The target is the DUF4254 domain-containing protein from Nocardia.

Target sequence: MVTSAGGGSALPSRELVLRAVCGVVDDSDPLLGAAHQLSRLHERRELVEPDAADEIDWQRARLVCEIDRWVGFLTPPPIPEAPMHTESVGAVVDRLAQLAVLAYLALARGAEAQLTDVQQRLNELGWAYDDLITEVGSGTRRLPGAAAN

Starting nanobody sequence: EVQLQASGGGFVQPGGSLRLSCAASGYRSKYRFMGWFRQAPGKEREFVSAIALFLIGLTYYADSVKGRFTISRDNSKNTVYLQMNSLRAEDTATYYCAPLAGIIGGGLGSGVDYWGQGTQVTVSS

Structure prediction before any mutation:
Amino acid sequence: MVTSAGGGSALPSRELVLRAVCGVVDDSDPLLGAAHQLSRLHERRELVEPDAADEIDWQRARLVCEIDRWVGFLTPPPIPEAPMHTESVGAVVDRLAQLAVLAYLALARGAEAQLTDVQQRLNELGWAYDDLITEVGSGTRRLPGAAAN
Amino acid sequence: EVQLQASGGGFVQPGGSLRLSCAASGYRSKYRFMGWFRQAPGKEREFVSAIALFLIGLTYYADSVKGRFTISRDNSKNTVYLQMNSLRAEDTATYYCAPLAGIIGGGLGSGVDYWGQGTQVTVSS
């Protein structure tokens, strides 16, 4: 029987991630710094011509990889029977940042139905993110692209 | 033009409560937060509380008011509220509401484009 006596998750909660996405970053955690940068990239992506989006998407992919390397550094290897998750933690953080930007844009346009829909999707993904980091932090969930290696 | 109307101030004894309201119009295009600020005579204007306009449940408080003040909003009336409980003499100030376009933690008030009229709160025994 293994009983954890240690502190909580090494990975920041959805609340901290959403604060970082909104520009309130008072922690030097690399995941939170990347989340902030991802929100800025998503904002810029809404302003550029489609042919200029490739550079932004490359920068987002690098930040996702940075998050995933940090997650791999901080979390234990998964137990042998751990089921595979469909996306990496970095990919989920990127989606949280995107949804936050879409919510801001819906607010700015006065698009009330769109705002409500995006807010609900963001809330659900935030809870799913918390569940994911709990399982990854305890080794009971395996991530794609970073499993076993 | 942005029109902000802070109201609900008054006289109250220490330990009492007041509820401030901020009704706003015309400010929806670029602002991410609505904030409350206060200024006592001879002091700089200071941040009190803020609420995100595009995310549910994301609020911020200055350390001096945490646990005593609560910010909320009513989307249907485009109104933000500040419930002030357990008031102290040091809470005496003119309170202002303002939309925030910038990062809240990176220099509160520096992102304020437009200040509305304030409402006086006086806490006196």

All structures here are modelled, and whether a change strengthens or weakens binding is likewise a computed prediction that no experiment has confirmed.

## Trial 1: K30->V + R32->W

Residues are numbered sequentially along each chain. The first mutant alters two positions in the binder's first CDR loop, K30->V + R32->W, replacing two positive side chains with a small hydrophobic one and a large aromatic one. The reference, here the starting design, has no reliable modelled placement on the target, so the old contacts are unknown.

The mutant is expected to be a weaker binder, and the reference stays. It has no dependable pose either, so the contacts cannot explain the result.

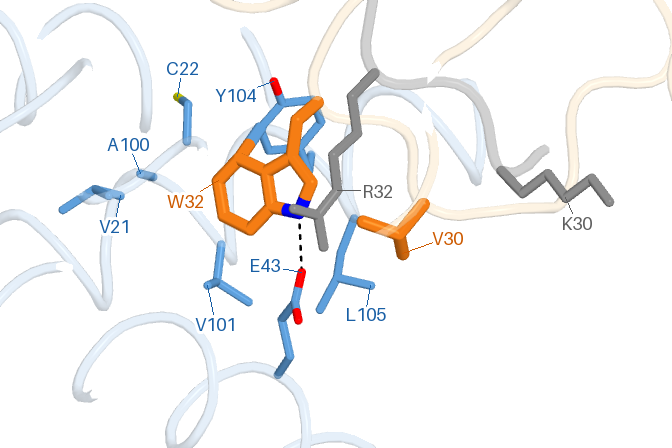
K30->V and R32->W, with old side chains in gray, new ones in orange and target residues, including V21, C22, Y104 and L105, in blue. In every panel, a dashed line is a polar contact in that particular model; the text follows the consensus of the predictions, so the two can differ.

## Trial 2: F54->M

F54 sits in the binder's second CDR loop. The change swaps its rigid aromatic ring for a flexible, still hydrophobic methionine. What F54 touches in the reference is again not reliably modelled.

This change is expected to hurt, so F54 is kept. With no trustworthy pose before or after, the cause remains open.

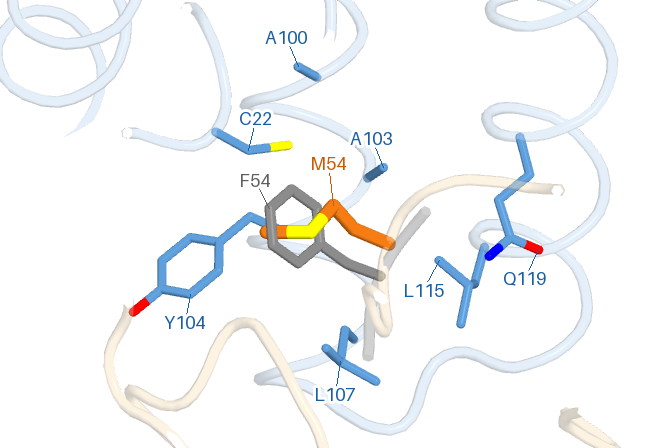
F54->M, with target residues C22, A103, Y104 and L107 among those drawn.

## Trial 3: F54->I + I103->D

This mutant pairs F54->I with I103->D in the third CDR loop. One change trades an aromatic side chain for a smaller branched one; the other puts a negative charge where there was a hydrophobic group. Neither old residue has a reliably placed contact.

A much stronger binder is expected, and the mutant becomes the new reference. A confident pose now appears. I54 packs against the target's C22, A100, A103 and Y104, and its backbone hydrogen-bonds to Q119. D103 packs against V25 and H36, hydrogen-bonds to H36 and forms a salt bridge with R40. A negative side chain plausibly suits this positively charged patch, but the two changes came together, so neither can claim the gain.

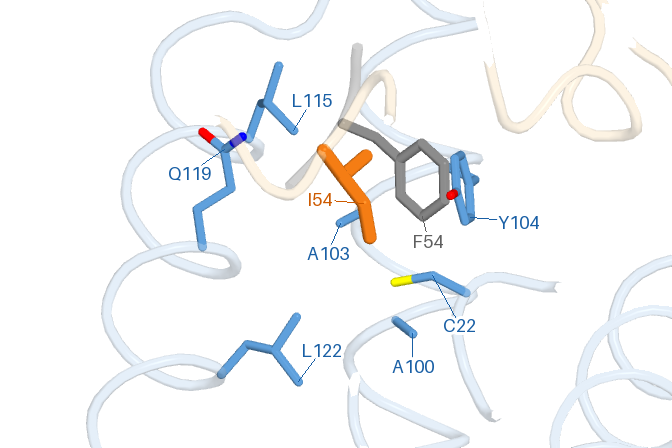
F54->I, with target residues C22, A100, A103, Y104 and Q119 among those drawn.

## Trial 4: I54->M + G105->P

The next mutant combines I54->M with G105->P in the third CDR loop. In the reference, I54 packs among the target's C22, A100, A103 and Y104, with its backbone bonded to Q119. G105 only grazes V25.

The pair is expected to hurt badly, and the reference is unchanged. The confident pose disappears. Proline is far more rigid than glycine and may disturb the loop, though methionine could equally be at fault.

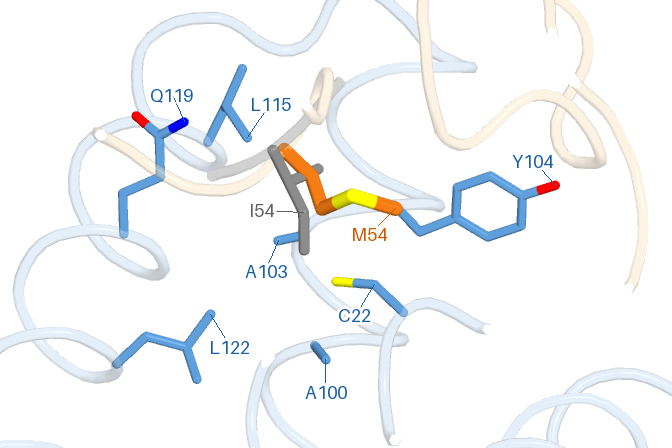
I54->M, with target residues C22, A103, Y104 and Q119 among those drawn.

## Trial 5: S110->E

S110 lies late in the binder's third CDR loop and has no lasting contact with the target. The change replaces a small polar side chain with a longer, negatively charged one.

Predicted binding is about the same, and the reference is retained. E110 makes no lasting contact either, which fits a position facing away from the interface.

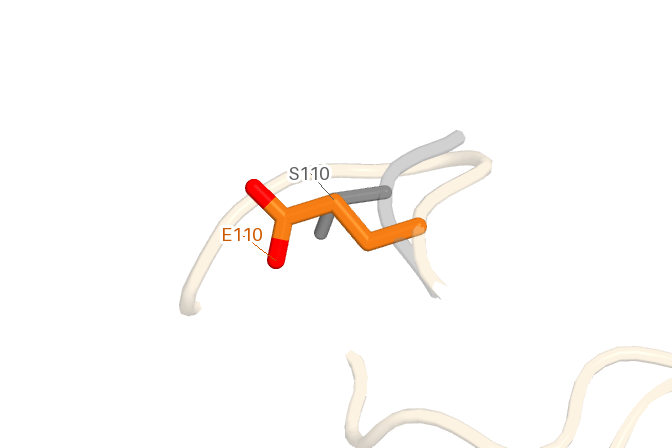
S110->E, with no target residue close enough to be drawn.

## Trial 6: Y27->F + L53->S

Two residues that pack on the target's L107 change together: Y27->F in the first CDR loop, which removes only a hydroxyl, and L53->S in the second, which turns a hydrophobic side chain into a small polar one.

This mutant is expected to be a much weaker binder and is not carried forward. No reliable pose remains. Serine offers little to hydrophobic L107, a likely contributor, but the trial does not separate the two changes.

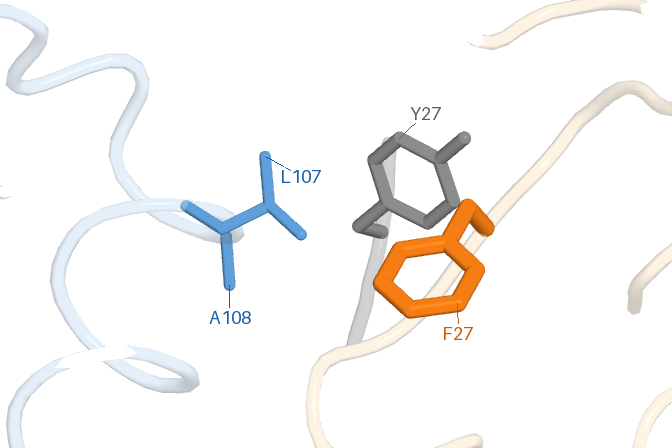
Y27->F, with target residues L107 and A108 drawn.

## Trial 7: R28->T

R28, in the first CDR loop, makes only slight contact with the target's A108. Threonine is shorter and uncharged.

The change is expected to hurt, and R28 stays in the reference. T28 grazes A108 just as R28 did. The differences lie elsewhere: R32 gains packing on C22, while D103 no longer packs on H36 or pairs with R40. Losing that charge pairing may account for the drop, though how position 28 would cause it is unclear.

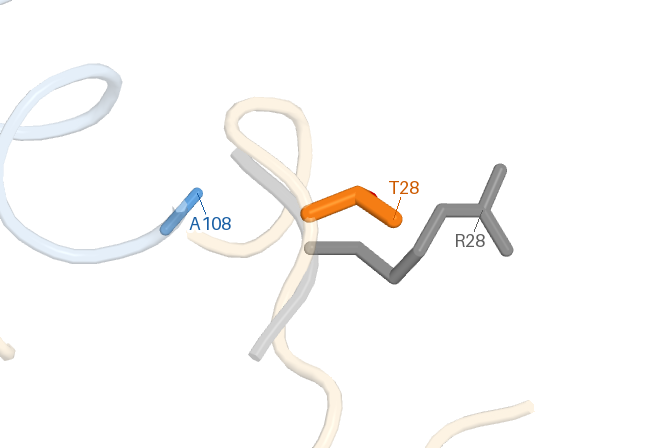
R28->T, with target residue A108 drawn.

## Trial 8: S29->A + F33->H + I54->L

Three contact residues change here. S29 packs on the target's Y104 and L105, F33 on V24, and I54 on C22, A100, A103 and Y104, with a backbone bond to Q119. The mutant carries S29->A, F33->H and I54->L.

It is expected to be a far weaker binder, and the reference stands. The confident pose is gone. Histidine is more polar than phenylalanine and probably suits V24 less well, but any of the three could be responsible.

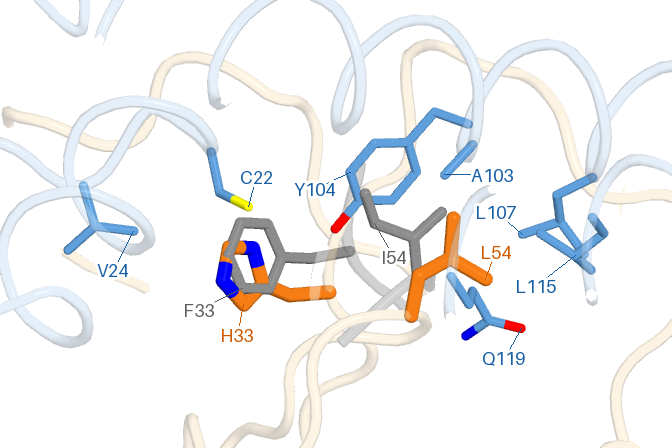
I54->L and F33->H, with target residues C22, V24, A103 and Y104 among those drawn.

## Trial 9: F33->P + L55->I + I104->T

F33 packs on the target's V24, and L55, in the second CDR loop, on L18 and C22. I104, in the third, pairs backbone to backbone with G23 and V25. The changes are F33->P, L55->I and I104->T.

Together they are expected to hurt severely, so none is adopted. No dependable pose survives. The loss of phenylalanine's aromatic bulk is one plausible cause among three.

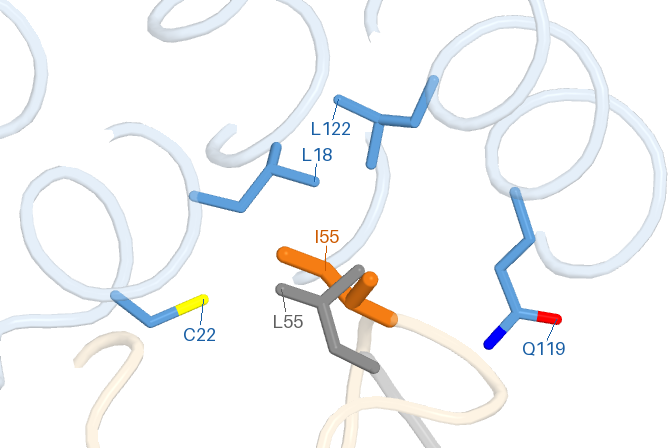
L55->I, with target residues L18, C22, Q119 and L122 drawn.

## Trial 10: F33->N

Now F33 changes alone, from a large aromatic side chain to a small polar one. In the reference it packs on the target's V24.

Even by itself, this change is expected to weaken binding greatly, and F33 is kept. The reliable pose vanishes. Asparagine cannot replace the hydrophobic surface of phenylalanine beside V24, which probably explains the loss.

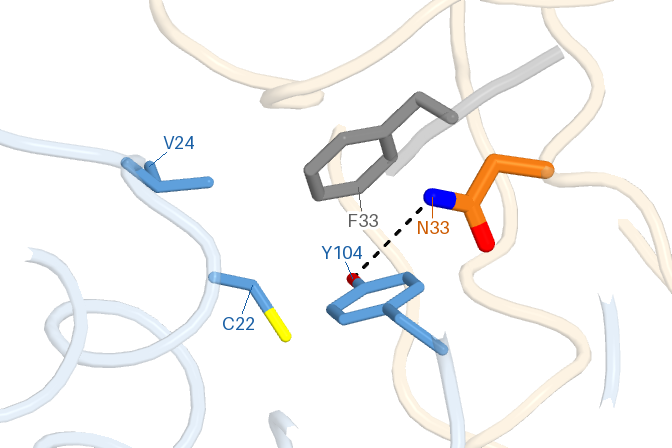
F33->N, with target residues C22, V24 and Y104 drawn.

## Trial 11: A52->I + D103->R

A52, in the second CDR loop, has no lasting target contact. D103 packs on V25 and H36, hydrogen-bonds to H36 and forms a salt bridge with the target's R40. The mutant makes A52 larger and hydrophobic and reverses the charge at 103.

Little net change in binding is expected, and the reference stays. I52 now packs on R19 and C22, while R103 only brushes G23 and V25. The new hydrophobic contact may offset the lost charge pairing. Other contacts shift too: L58 reaches E15 and N75 bonds to Q119, but R32 loses its bond to S39.

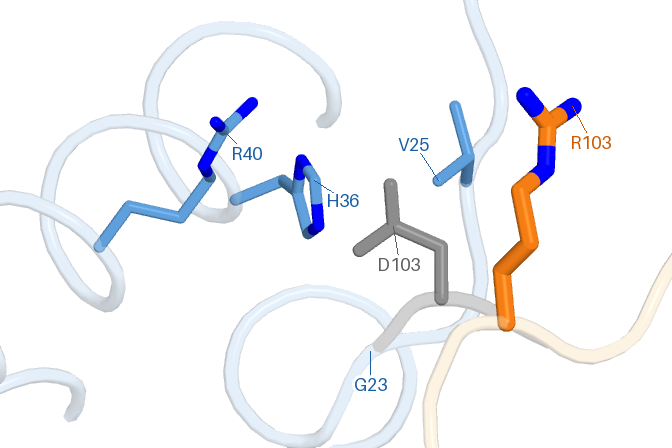
D103->R, with target residues G23, V25, H36 and R40 drawn.

## Trial 12: L58->I

L58, at the end of the second CDR loop, packs on the target's R19. Isoleucine is equally hydrophobic and similar in size, but branches closer to the backbone.

The change is expected to help, and the mutant becomes the new reference. I58 packs on L18 and C22 as well as R19. Its shape apparently fits better here, enough to outweigh the loss of Y27's packing on L107 and L55's on C22.

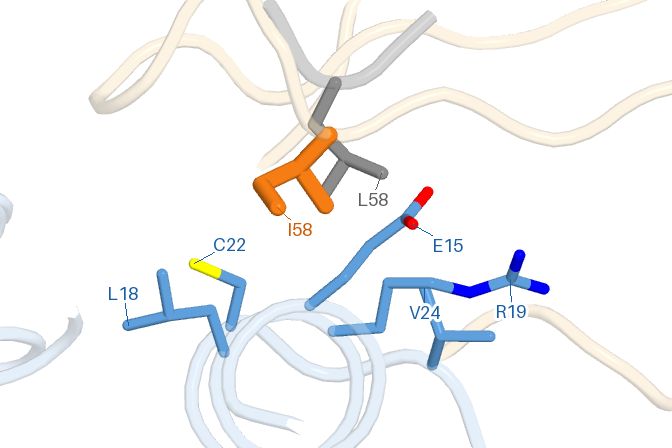
L58->I, with target residues L18, R19 and C22 among those drawn.

## Trial 13: R28->T + A52->N + G111->T

This mutant combines R28->T, A52->N and G111->T. R28 grazes the target's A108, while A52 and G111 have no lasting contact.

A stronger binder is expected, and all three changes enter the reference. The N52 side chain hydrogen-bonds to the backbone of C22 and to Y104, which alanine's side chain cannot do. T28 still only grazes A108, and T111 touches nothing. N52 is thus the likeliest contributor, though it was not tested alone. I54 gives up its contacts with C22, A100 and Q119, while K30's backbone gains a bond to R40.

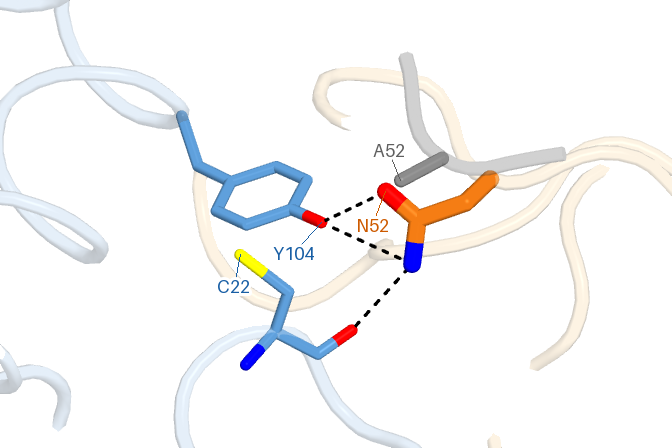
A52->N, with target residues C22 and Y104 drawn.

## Trial 14: L53->Y

L53 packs on the target's L107. Tyrosine is bulkier, aromatic and carries a polar hydroxyl.

This single change is expected to be very harmful, and L53 remains. The confident pose is lost, perhaps because the larger ring does not fit beside L107.

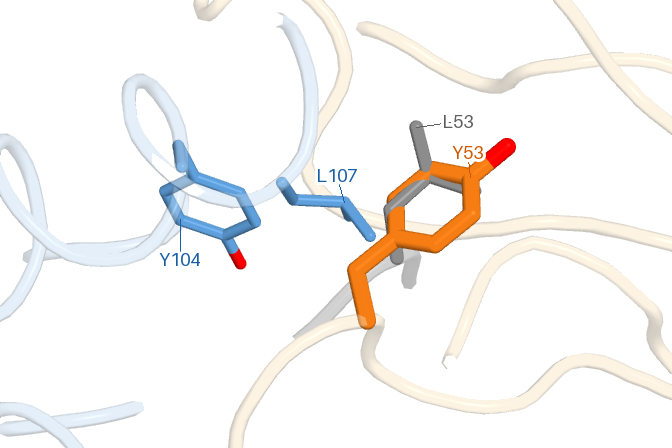
L53->Y, with target residues Y104 and L107 drawn.

## Trial 15: Y31->D + I104->N

Y31, in the first CDR loop, touches the target's Y104 only lightly. I104 pairs backbone to backbone with G23 and V25. The changes are Y31->D and I104->N.

The mutant is expected to be a weaker binder, so the reference is unchanged. D31 still grazes Y104, but N104 makes only light contact with V25 and H36. The lost backbone pairing is a plausible cause. K30's backbone bond to R40 also goes, while I54's backbone regains its bond to Q119.

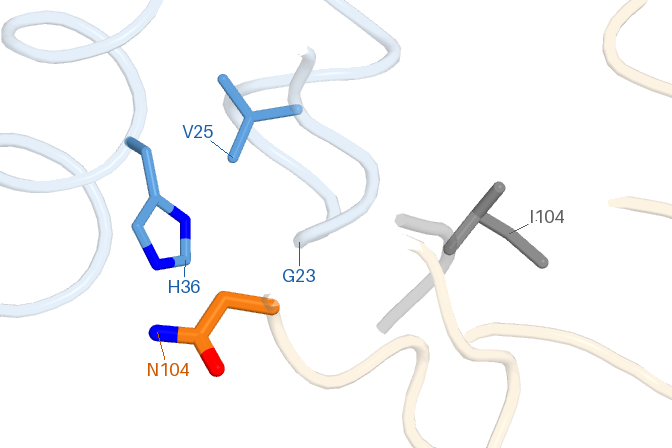
I104->N, with the old binder laid onto the new pose and target residues G23, V25 and H36 drawn.

## Trial 16: S29->A + L53->I

S29 packs on the target's Y104 and L105, and L53 on L107. S29->A removes a hydroxyl; L53->I alters only the shape of a hydrophobic side chain.

Despite their modest size, these changes together are expected to hurt greatly, and neither is kept. The binder shifts on the target. A29 still packs on Y104 and I53 on L107, but K30 and R32 lose contacts with R40, and F33 leaves G23. New contacts form elsewhere, so the contacts alone do not explain so large a drop.

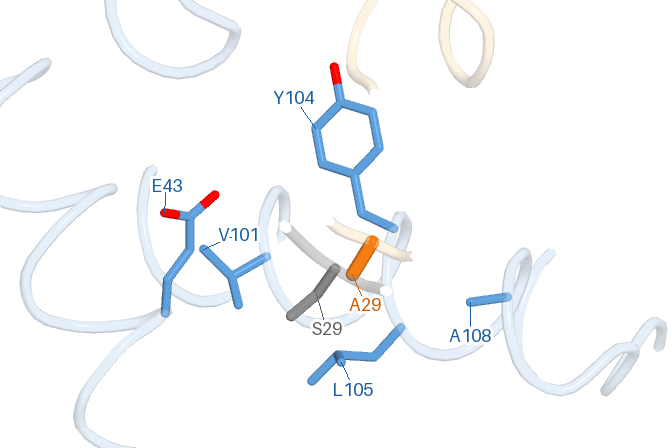
S29->A, with target residues Y104, L105 and A108 among those drawn.

## Trial 17: Y27->R + I54->W + D103->Y

Y27 packs on the target's L107 and A108, and I54 on A103, Y104 and L107. D103 packs on G23, hydrogen-bonds to H36 and forms a salt bridge with R40. The mutant carries Y27->R, I54->W and D103->Y.

It is expected to be a much weaker binder, and the reference stands. No reliable pose remains. Tyrosine cannot supply the negative charge that pairs with R40, but the three effects cannot be separated.

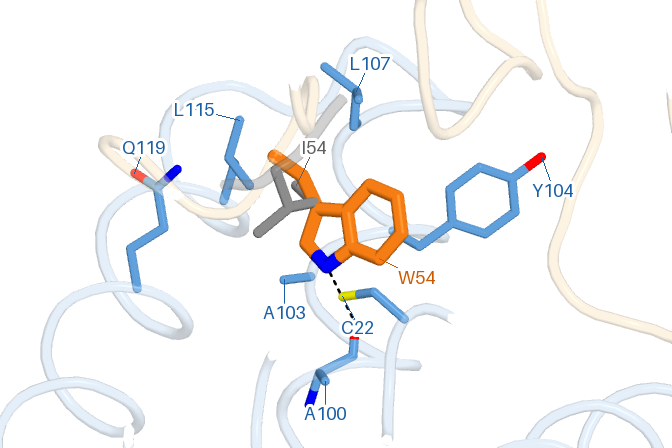
I54->W, with target residues C22, A103, Y104 and L107 among those drawn.

## Best design and what the target favors

The best design is the reference formed in trial 13, predicted to bind far better than the start.

Final binder sequence: EVQLQASGGGFVQPGGSLRLSCAASGYTSKYRFMGWFRQAPGKEREFVSAINLILIGITYYADSVKGRFTISRDNSKNTVYLQMNSLRAEDTATYYCAPLAGDIGGGLGSTVDYWGQGTQVTVSS

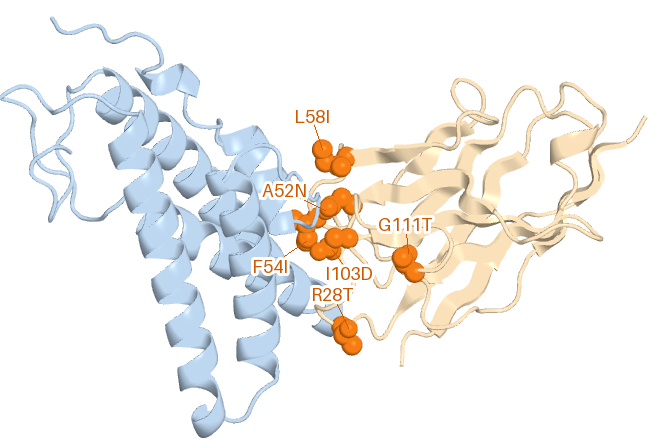
The whole final complex, with the target pale blue, the binder pale orange and the side chains that differ from the start shown as orange spheres.

The predictions favor a hydrophobic core built from the binder's first two CDR loops. F33 should stay aromatic and L53 should stay leucine: asparagine at 33 and tyrosine at 53 are each predicted to be very harmful alone. Isoleucine is favored at 58, where it beats leucine in a direct comparison. It also looks suitable at 54, but it arrived there with D103, and its replacements were tried only alongside other changes. Y27, S29 and L55 also make contacts worth keeping, though no trial isolates them.

Polar groups seem to help where they find partners. N52 can bond to C22's backbone and to Y104, and an acidic residue at 103 suits the target's H36 and R40. Neither is proven essential: isoleucine at 52 with arginine at 103 came out about even. I104 matters mainly through its backbone pairing with G23 and V25, and both mutants that changed it fared worse, always with other changes present.

Position 110 tolerates a charge, since it faces no target residue. Position 28 depends on context: threonine was unfavorable alone in an earlier reference, yet is part of the best design. Above all, the predictions advise against polar or oversized side chains in the hydrophobic core, and against assuming that a conservative swap is safe.